# Nanobody mutations at the surface of PqqD

The target is coenzyme PQQ synthesis protein D (PqqD) from Actinoalloteichus.

Target sequence: MSAPETPAPSTSVALAKGVSSTPVVDGLTLLDERSGMIYHLNHTGFLALTALLDGGTEAATAALCARYATTAQDARDDVVHLLATLEARRLVIRA

Starting nanobody, numbered sequentially along its chain: DVQLVESGGGLVHPGGSLRLSCAASGRTSGIAIMGWFRQAPGKDREFVAAITWSDGSTYYADSVQGRFTISRDNDKNSVYLQMNSLKPEDTAVYYCAALVSSDYIQPLKDSKYWGRGTQVTVSS

Backbone model:
């Protein structure tokens, strides 16, 4: 029996001002125009970010589970880690 | 592993041009982005230009936009930086970087693969 967790409160996630995204064949490129930093997300990161922007951590977790052979716990852990990375780089904001 | 070798640096007068080359060898099939950074004495390494390997999208720092052009030759696993209208503030060691993406998100600046650099000096 999987152990349900009380999820962290859901919040809207949006790209920070000055960050633009460009889909590419092997994923997604983010440009932070404020710093000139270039980031590449692989296909899994692209899916997770797209779902984060659409419906937060719950949506991103569900999207990863629907596409990949992963558990809900592992997917949520990956999403939380991705979000923390995005926030630390100021690529997203919580709305 | 990926090895990167830069060439084409040198001394030029202001307004002049140089073309830098960077050849990648080794396990190059996973390269997602290649690009150029530069470092002037006493300053942090700063981004100059990048090109995506799969579709050739290009990105430039504001300070070089319109003067520098990055291009690629996938058959030779090489990227080039055409530098026109050079200014003294372009003086730096120029480093090639290659990002082999294996995580959800990776910045080009944090790539593990860098060349040894090539000196560009713009002087009267």
């Amino acid at each position: 029996m999987s152990a349900p967790e009380t999820p962290a409160p859901s919040t809207s996630v949006a790209l920070a001002k000055g960050v633009s995204s460009t889909p590419v064949v092997d994923g997604l490129t983010l440009l932070d125009e404020r710093s000139g930093m270039i980031y590449h997300l692989n296909h899994t990161g692209f899916l997770a970010l797209t779902a984060l922007l659409d419906g937060g951590t719950e949506a991103a977790t569900a999207a990863l589970c629907a596409r990949y052979a992963t558990t809900a716990q592992d997917a949520r852990d990956d999403v939380v880690h991705l979000l923390a990375t995005l926030e630390a780089r100021r690529l997203v904001i919580r709305a | 592993d990926v090895q990167l070798v830069e060439s084409g640096g040198g001394l030029v007068h202001p307004g002049g041009s140089l073309r830098l080359s960077c050849a990648a060898s080794g396990r190059t099939s996973g390269i997602a982005i290649m690009g150029w950074f530069r470092q002037a004495p006493g300053k942090d390494r700063e981004f100059v230009a990048a090109i995506t390997w799969s579709d050739g999208s290009t990105y430039y720092a504001d300070s070089v936009q319109g003067r520098f052009t990055i291009s690629r030759d996938n058959d030779k696993n090489s990227v080039y930086l055409q530098m026109n209208s050079l200014k003294p503030e372009d003086t730096a060691v120029y480093y090639c970087a290659a990002l082999v993406s294996s995580d959800y998100i990776q910045p080009l600046k944090d790539s593990k693969y860098w060349g040894r650099g090539t000196q560009v000096t713009v002087s009267s």

Every structure here is predicted, and each verdict on binding is computed from those structures rather than measured.

## 1. p.Ile33Thr

The binder's Ile33, in CDR1, rests against His40 on a target strand. The way I see it, p.Ile33Thr is a large loss for predicted binding, so the starting sequence remains the best design so far. The variant has no reliably modelled position on the target. Threonine is smaller and more polar than isoleucine, which suggests that nonpolar bulk is useful here.

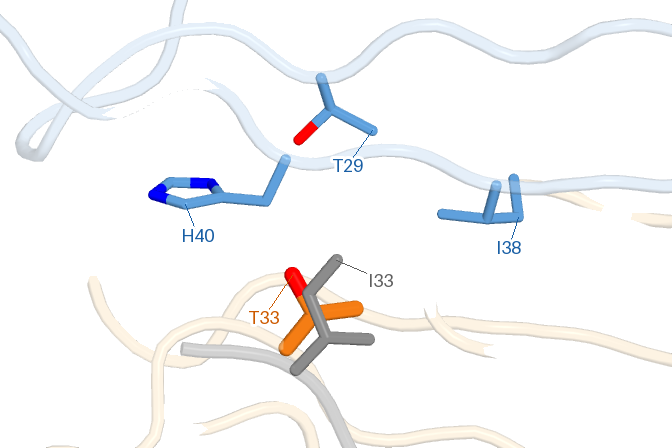
The p.Ile33Thr site with target Thr29, Ile38 and His40, showing the old side chain in gray, the new one in orange and target residues in blue. In every panel, a dashed line is a polar contact in that particular model; the description keeps to bonds found in a majority of the models.

## 2. p.Tyr104Ile

In CDR3, Tyr104 lies against the target's helical residues Thr44, Gly45, Asp78 and Leu82. It hydrogen-bonds to target Asp78 and, backbone to backbone, to target Asn42. Following p.Tyr104Ile, predicted binding is reduced, and the mutation is set aside.

Isoleucine keeps the packing and the backbone bond, but has no hydroxyl to offer Asp78. Elsewhere, binder Asp55 leaves target Val24 and binder Ser101 loses its bond to target His40, so the cost may be spread across the interface.

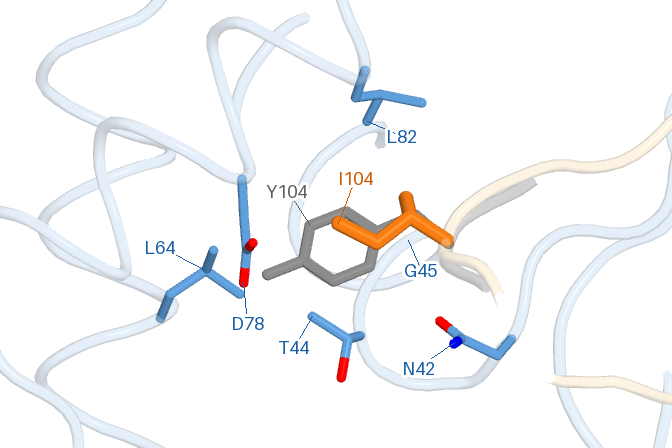
The p.Tyr104Ile site with target Asn42, Thr44, Gly45, Leu64, Asp78 and Leu82.

## 3. p.Leu99Gln

The binder is altered by p.Leu99Gln, at a CDR3 residue that only grazes target His40. Its predicted grip is thereby greatly loosened, and Leu99 stays. No trustworthy arrangement of the complex emerges. So light a contact hardly explains this, but leucine may support the loop in a way that polar glutamine cannot.

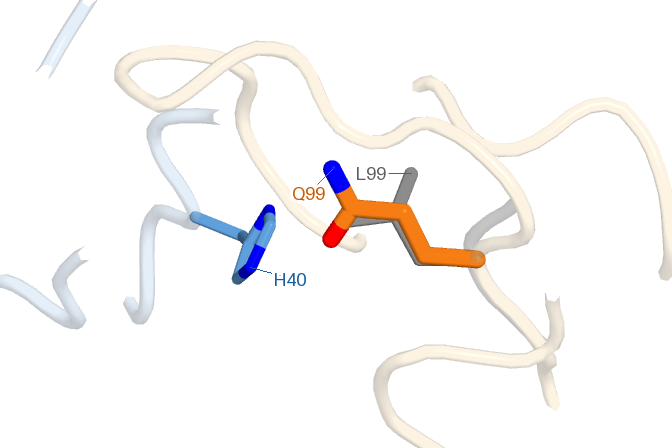
The p.Leu99Gln variant laid onto the earlier design's pose, beside target His40.

## 4. p.Ala50Val

Ala50, in CDR2, sits just within reach of target Ile38. The p.Ala50Val variant's computed affinity decreases sharply, so alanine is retained. How the variant would dock is uncertain. A larger nonpolar group might seem a good partner for isoleucine, but there may be no room for valine's branch.

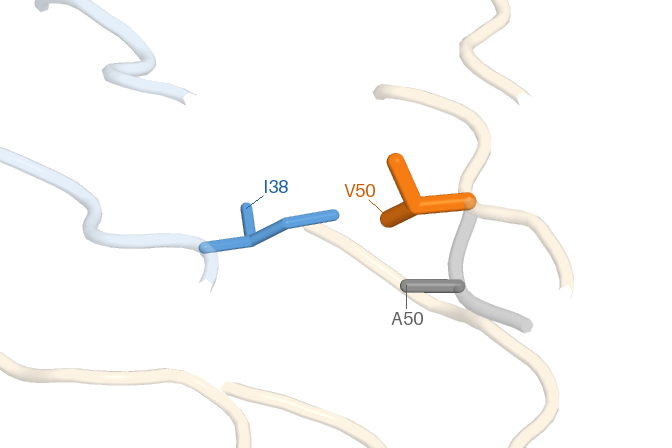
The p.Ala50Val site with target Ile38.

## 5. p.Ser101Phe

Ser101, in CDR3, hydrogen-bonds to target His40. The p.Ser101Phe variant is predicted to bind far less avidly than the best design so far, and is dropped. It cannot be placed on the target with confidence. Phenylalanine both removes the hydroxyl and adds a large ring, and either change could be responsible.

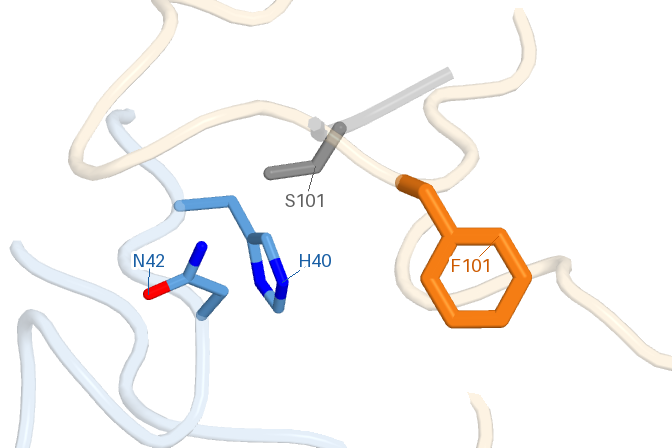
The p.Ser101Phe site with target His40 and Asn42.

## 6. p.Asp55Ala

The CDR2 residue Asp55 leans on target Val24. I read p.Asp55Ala as a large loss for predicted binding, and it goes no further. The modelled complex is too uncertain to inspect. Alanine would ordinarily suit a valine neighbour, so aspartate may be doing something more, such as shaping its own loop.

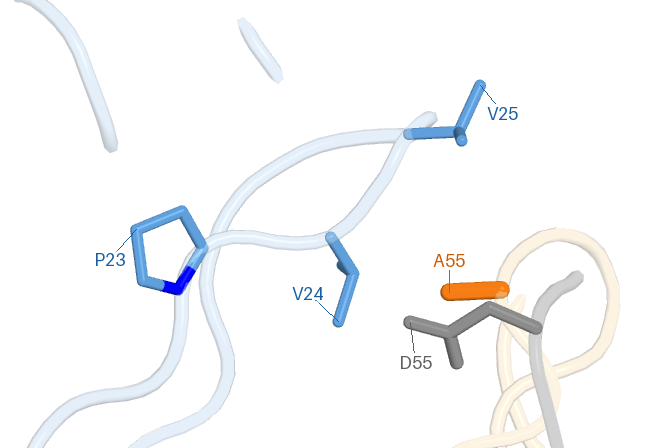
The p.Asp55Ala site with target Pro23, Val24 and Val25.

## 7. p.Gln106Ser

Gln106, in CDR3, forms a backbone-to-backbone hydrogen bond with target His40. Following p.Gln106Ser, predicted binding is essentially unaltered, and the starting design keeps its place. Serine makes the same bond. When a residue binds through its main chain, its side chain can often change at little cost, as seems to happen here.

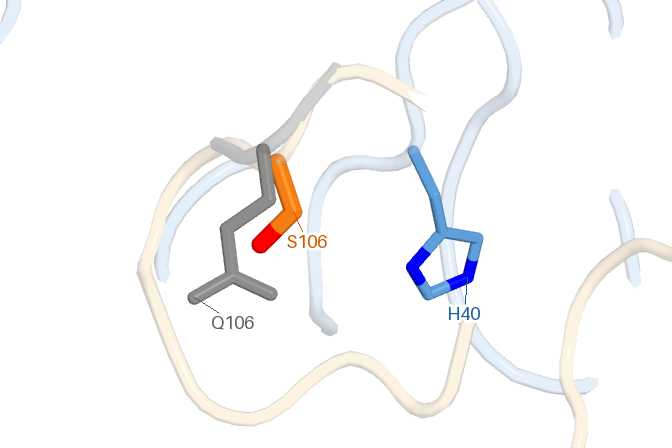
The p.Gln106Ser site with target His40.

## 8. p.Tyr104Ile + p.Pro107Asn

This step alters CDR3 twice, with p.Tyr104Ile + p.Pro107Asn. Tyr104 meets the target's helices and bonds to its Asn42 and Asp78, while Pro107 rests on target Tyr39. The binder's predicted grip is tightened, and both mutations enter the best design so far.

Ile104 keeps the backbone bond to Asn42 and touches target Thr44 and Gly45, though no longer Asp78 or Leu82. Asn107 still meets Tyr39, and binder Leu108 now nestles against target Ile38. Because p.Tyr104Ile alone was unfavorable in step 2, Asn107 makes the difference in this background, perhaps by freeing the backbone from proline's ring. Its effect alongside Tyr104 is untested.

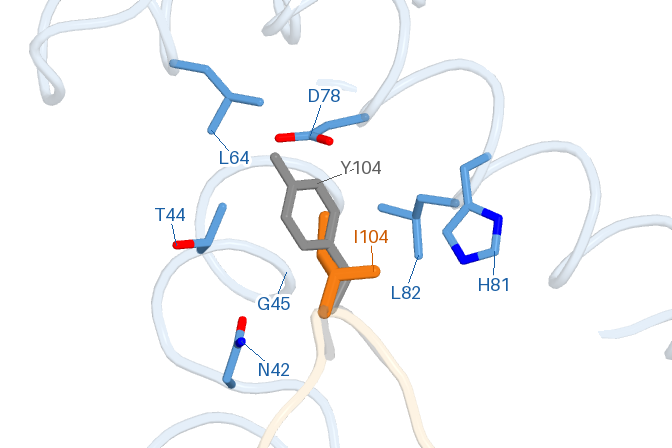
The p.Tyr104Ile site in the double variant, with target Asn42, Thr44, Gly45, Leu64, Asp78, His81 and Leu82.

## 9. p.Asp55Glu + p.Asp103Arg

Binder Asp55 touches target Val24, and Asp103, in CDR3, has a backbone hydrogen bond with target Asn42. The p.Asp55Glu + p.Asp103Arg variant's predicted affinity falls steeply, and neither mutation is kept.

Glu55 retains Val24, reaches target Val25 and bonds to its backbone, while Arg103 preserves the Asn42 bond. These contacts do not explain the decline. The longer side chain at 55 or the reversed charge at 103 could be at fault, and this step cannot separate them.

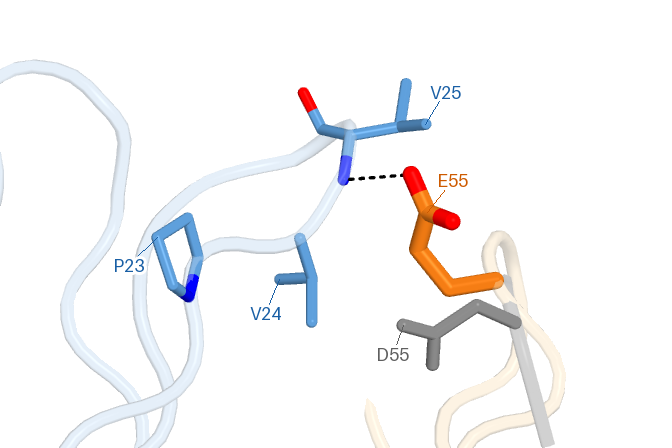
The p.Asp55Glu site in the double variant, with target Pro23, Val24 and Val25.

## 10. p.Asp55His

Here p.Asp55His replaces only the aspartate beside target Val24. The variant is expected to bind much less avidly than the best design so far, so Asp55 remains. No dependable binding geometry is found. With alanine and histidine each unfavorable, and glutamate part of an unfavorable pair, this position may need aspartate's combination of short reach and negative charge.

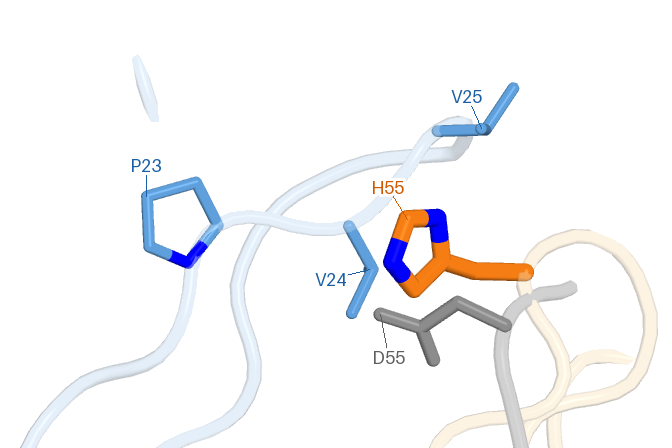
The p.Asp55His site with target Pro23, Val24 and Val25.

## 11. p.Ala32Val

Ala32, in CDR1, lies against target His40. The way I see it, p.Ala32Val is a large gain for predicted binding, and it joins the best design so far.

Valine keeps His40 and also reaches Asp26 in a target loop. Binder Asp55 picks up target Val25 as binder Ser54 releases it, and binder Leu108 loses its packing against target Ile38. The added methyl groups probably fill spare space. The same substitution fared very differently at position 50, so the surroundings matter as much as the chemistry.

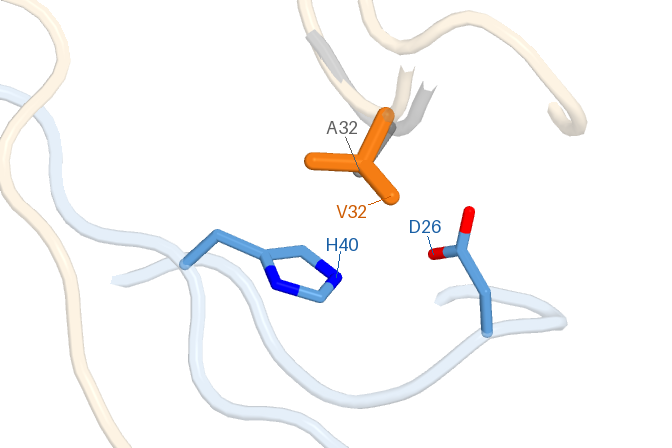
The p.Ala32Val site with target Asp26 and His40.

## 12. p.Ile105Tyr

Ile105, in CDR3, fits between the target's strand residues Tyr39 and Leu41 and its helical Leu82 and Thr85. Following p.Ile105Tyr, predicted binding is greatly reduced, and isoleucine stays. The variant's placement is unreliable. This largely nonpolar pocket probably suits a compact aliphatic group and cannot take a long ring tipped with a hydroxyl.

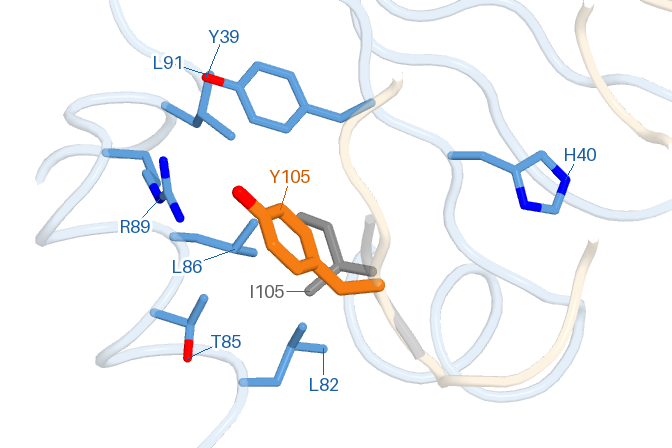
The p.Ile105Tyr site with target Tyr39, His40, Leu82, Thr85, Leu86, Arg89 and Leu91.

## 13. p.Ser57Phe

The binder is altered by p.Ser57Phe, where the CDR2 serine only brushes target Thr22 and Val24. Its modelled grip is thereby tightened, and Phe57 is carried forward. The ring lies against both of those strand residues. It likely covers nonpolar surface that serine was too small to bury.

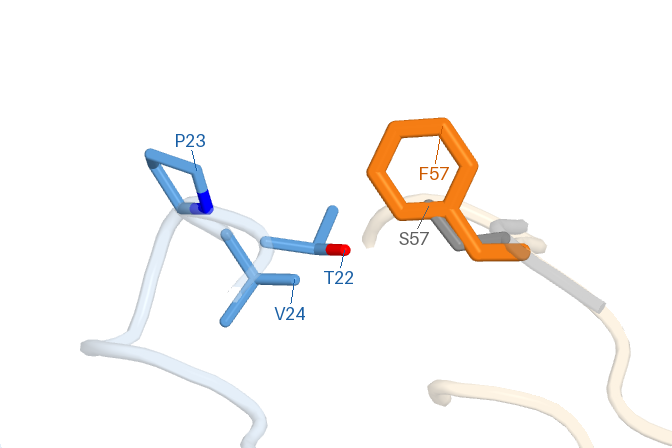
The p.Ser57Phe site with target Thr22, Pro23 and Val24.

## 14. p.Tyr59Leu

Tyr59, in CDR2, spans Thr29, Leu31 and Ile38 on the target's strands. The p.Tyr59Leu variant's predicted affinity decreases, so tyrosine is kept. Leucine holds Leu31 and Ile38 but loses Thr29, and a hydrogen bond gained between binder Ser54 and target Asp26 does not make up the difference. The broad ring seems to cover this patch better.

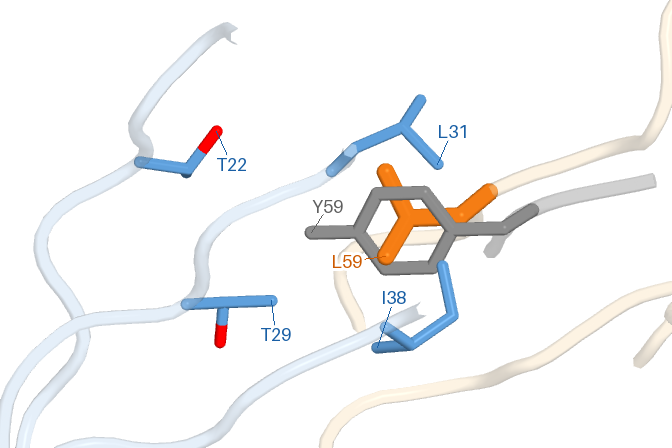
The p.Tyr59Leu site with target Thr22, Thr29, Leu31 and Ile38.

## 15. p.Asp103Pro

Binder Asp103 engages target Asn42 through a backbone hydrogen bond. The p.Asp103Pro variant is predicted to bind far less avidly than the best design so far, and is discarded. The bond survives, so the contacts offer no explanation. Proline may strain the loop, or the negative charge may matter, since the arginine in step 9 also removed it.

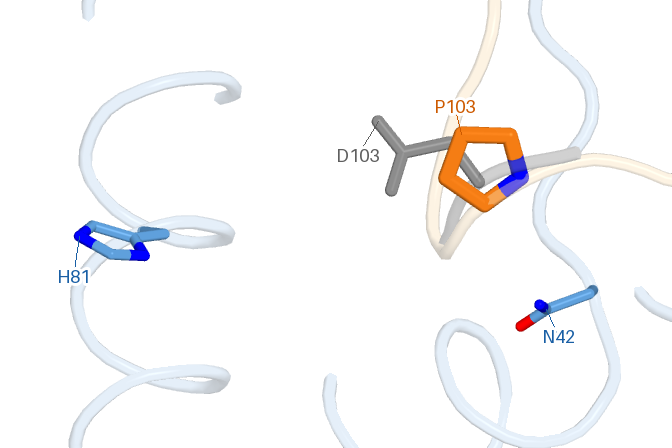
The p.Asp103Pro site with target Asn42 and His81.

## 16. p.Thr52Phe

Thr52, in CDR2, sits against target Val24. I read p.Thr52Phe as a large loss for predicted binding, and threonine remains.

The ring meets target Thr29 and Ile38 instead of Val24, and binder Phe57 loses Val24 too. Binder Ser54 gains a contact with target Val25 and a hydrogen bond to target Asp26. The added bulk probably shifts CDR2 out of a better fit, despite these new contacts.

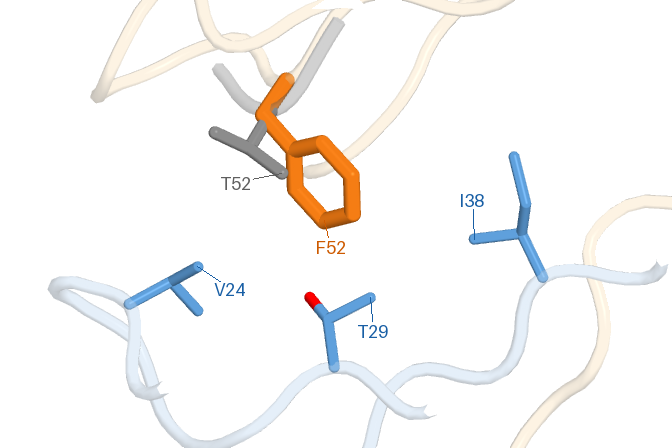
The p.Thr52Phe site with target Val24, Thr29 and Ile38.

## 17. p.Leu99Phe

Binder Leu99 makes only glancing contact with target His40. Following p.Leu99Phe, predicted binding is greatly reduced, and the mutation is left out.

Phenylalanine presses against His40, while binder Ile33 and Leu108 regain packing with target His40 and Ile38, respectively. The extra contacts do not account for the result. Since glutamine also fared badly, leucine's particular size and shape may help organize CDR3.

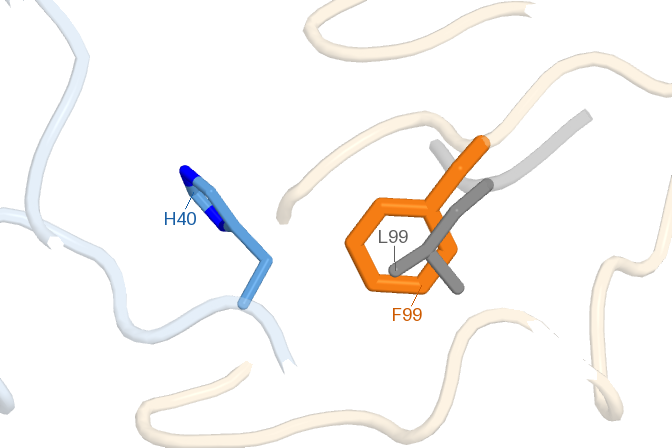
The p.Leu99Phe site with target His40.

## The best design overall

The design from step 13 carries p.Ala32Val + p.Ser57Phe + p.Tyr104Ile + p.Pro107Asn. It is predicted to bind far better than the starting nanobody, and its interface is modelled with confidence.

Final sequence: DVQLVESGGGLVHPGGSLRLSCAASGRTSGIVIMGWFRQAPGKDREFVAAITWSDGFTYYADSVQGRFTISRDNDKNSVYLQMNSLKPEDTAVYYCAALVSSDIIQNLKDSKYWGRGTQVTVSS

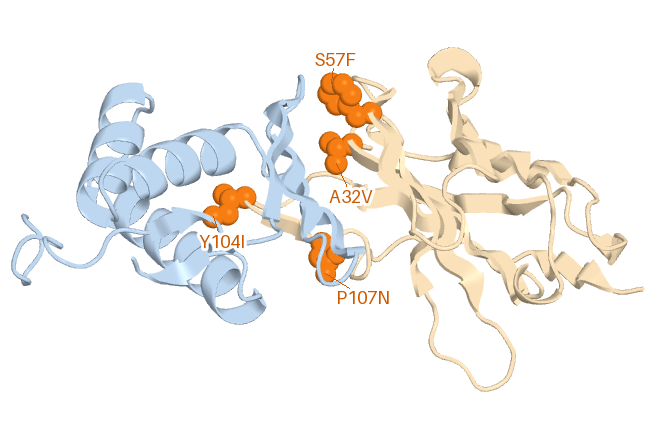
The whole final complex, with the target in pale blue, the binder in pale orange and the side chains that differ from the start as orange spheres.

## What this target wants from a binder

The predictions favor a CDR3 that runs along the target's strand, with binder positions 104, 106 and 108 bonding backbone to backbone with target Asn42, His40 and Ile38. Position 106 accepts serine as well as glutamine. The side chains they favor are a compact, nonpolar Ile105 between strand and helix, and Asn107 against target Tyr39 in combination with Ile104. Binder Lys109 against target Met37, the salt bridge from binder Asp110 to target Arg89, and framework Phe47 against target Ile38 also belong to the modelled interface, though none was varied.

In CDR1 and CDR2, the predictions favor modest nonpolar bulk at 32, beside target Asp26 and His40, and aromatic rings at 57 and 59 over the target's strands. They also favor small residues at 50 and 52, and aspartate at 55 beside target Val24 and Val25.

They argue against large rings at binder positions 52, 99, 101 and 105, polar replacements for Ile33 or Leu99, and proline in place of Asp103. Added bulk is favored only where there seems to be room for it, and extra contacts alone are no guarantee of better predicted binding.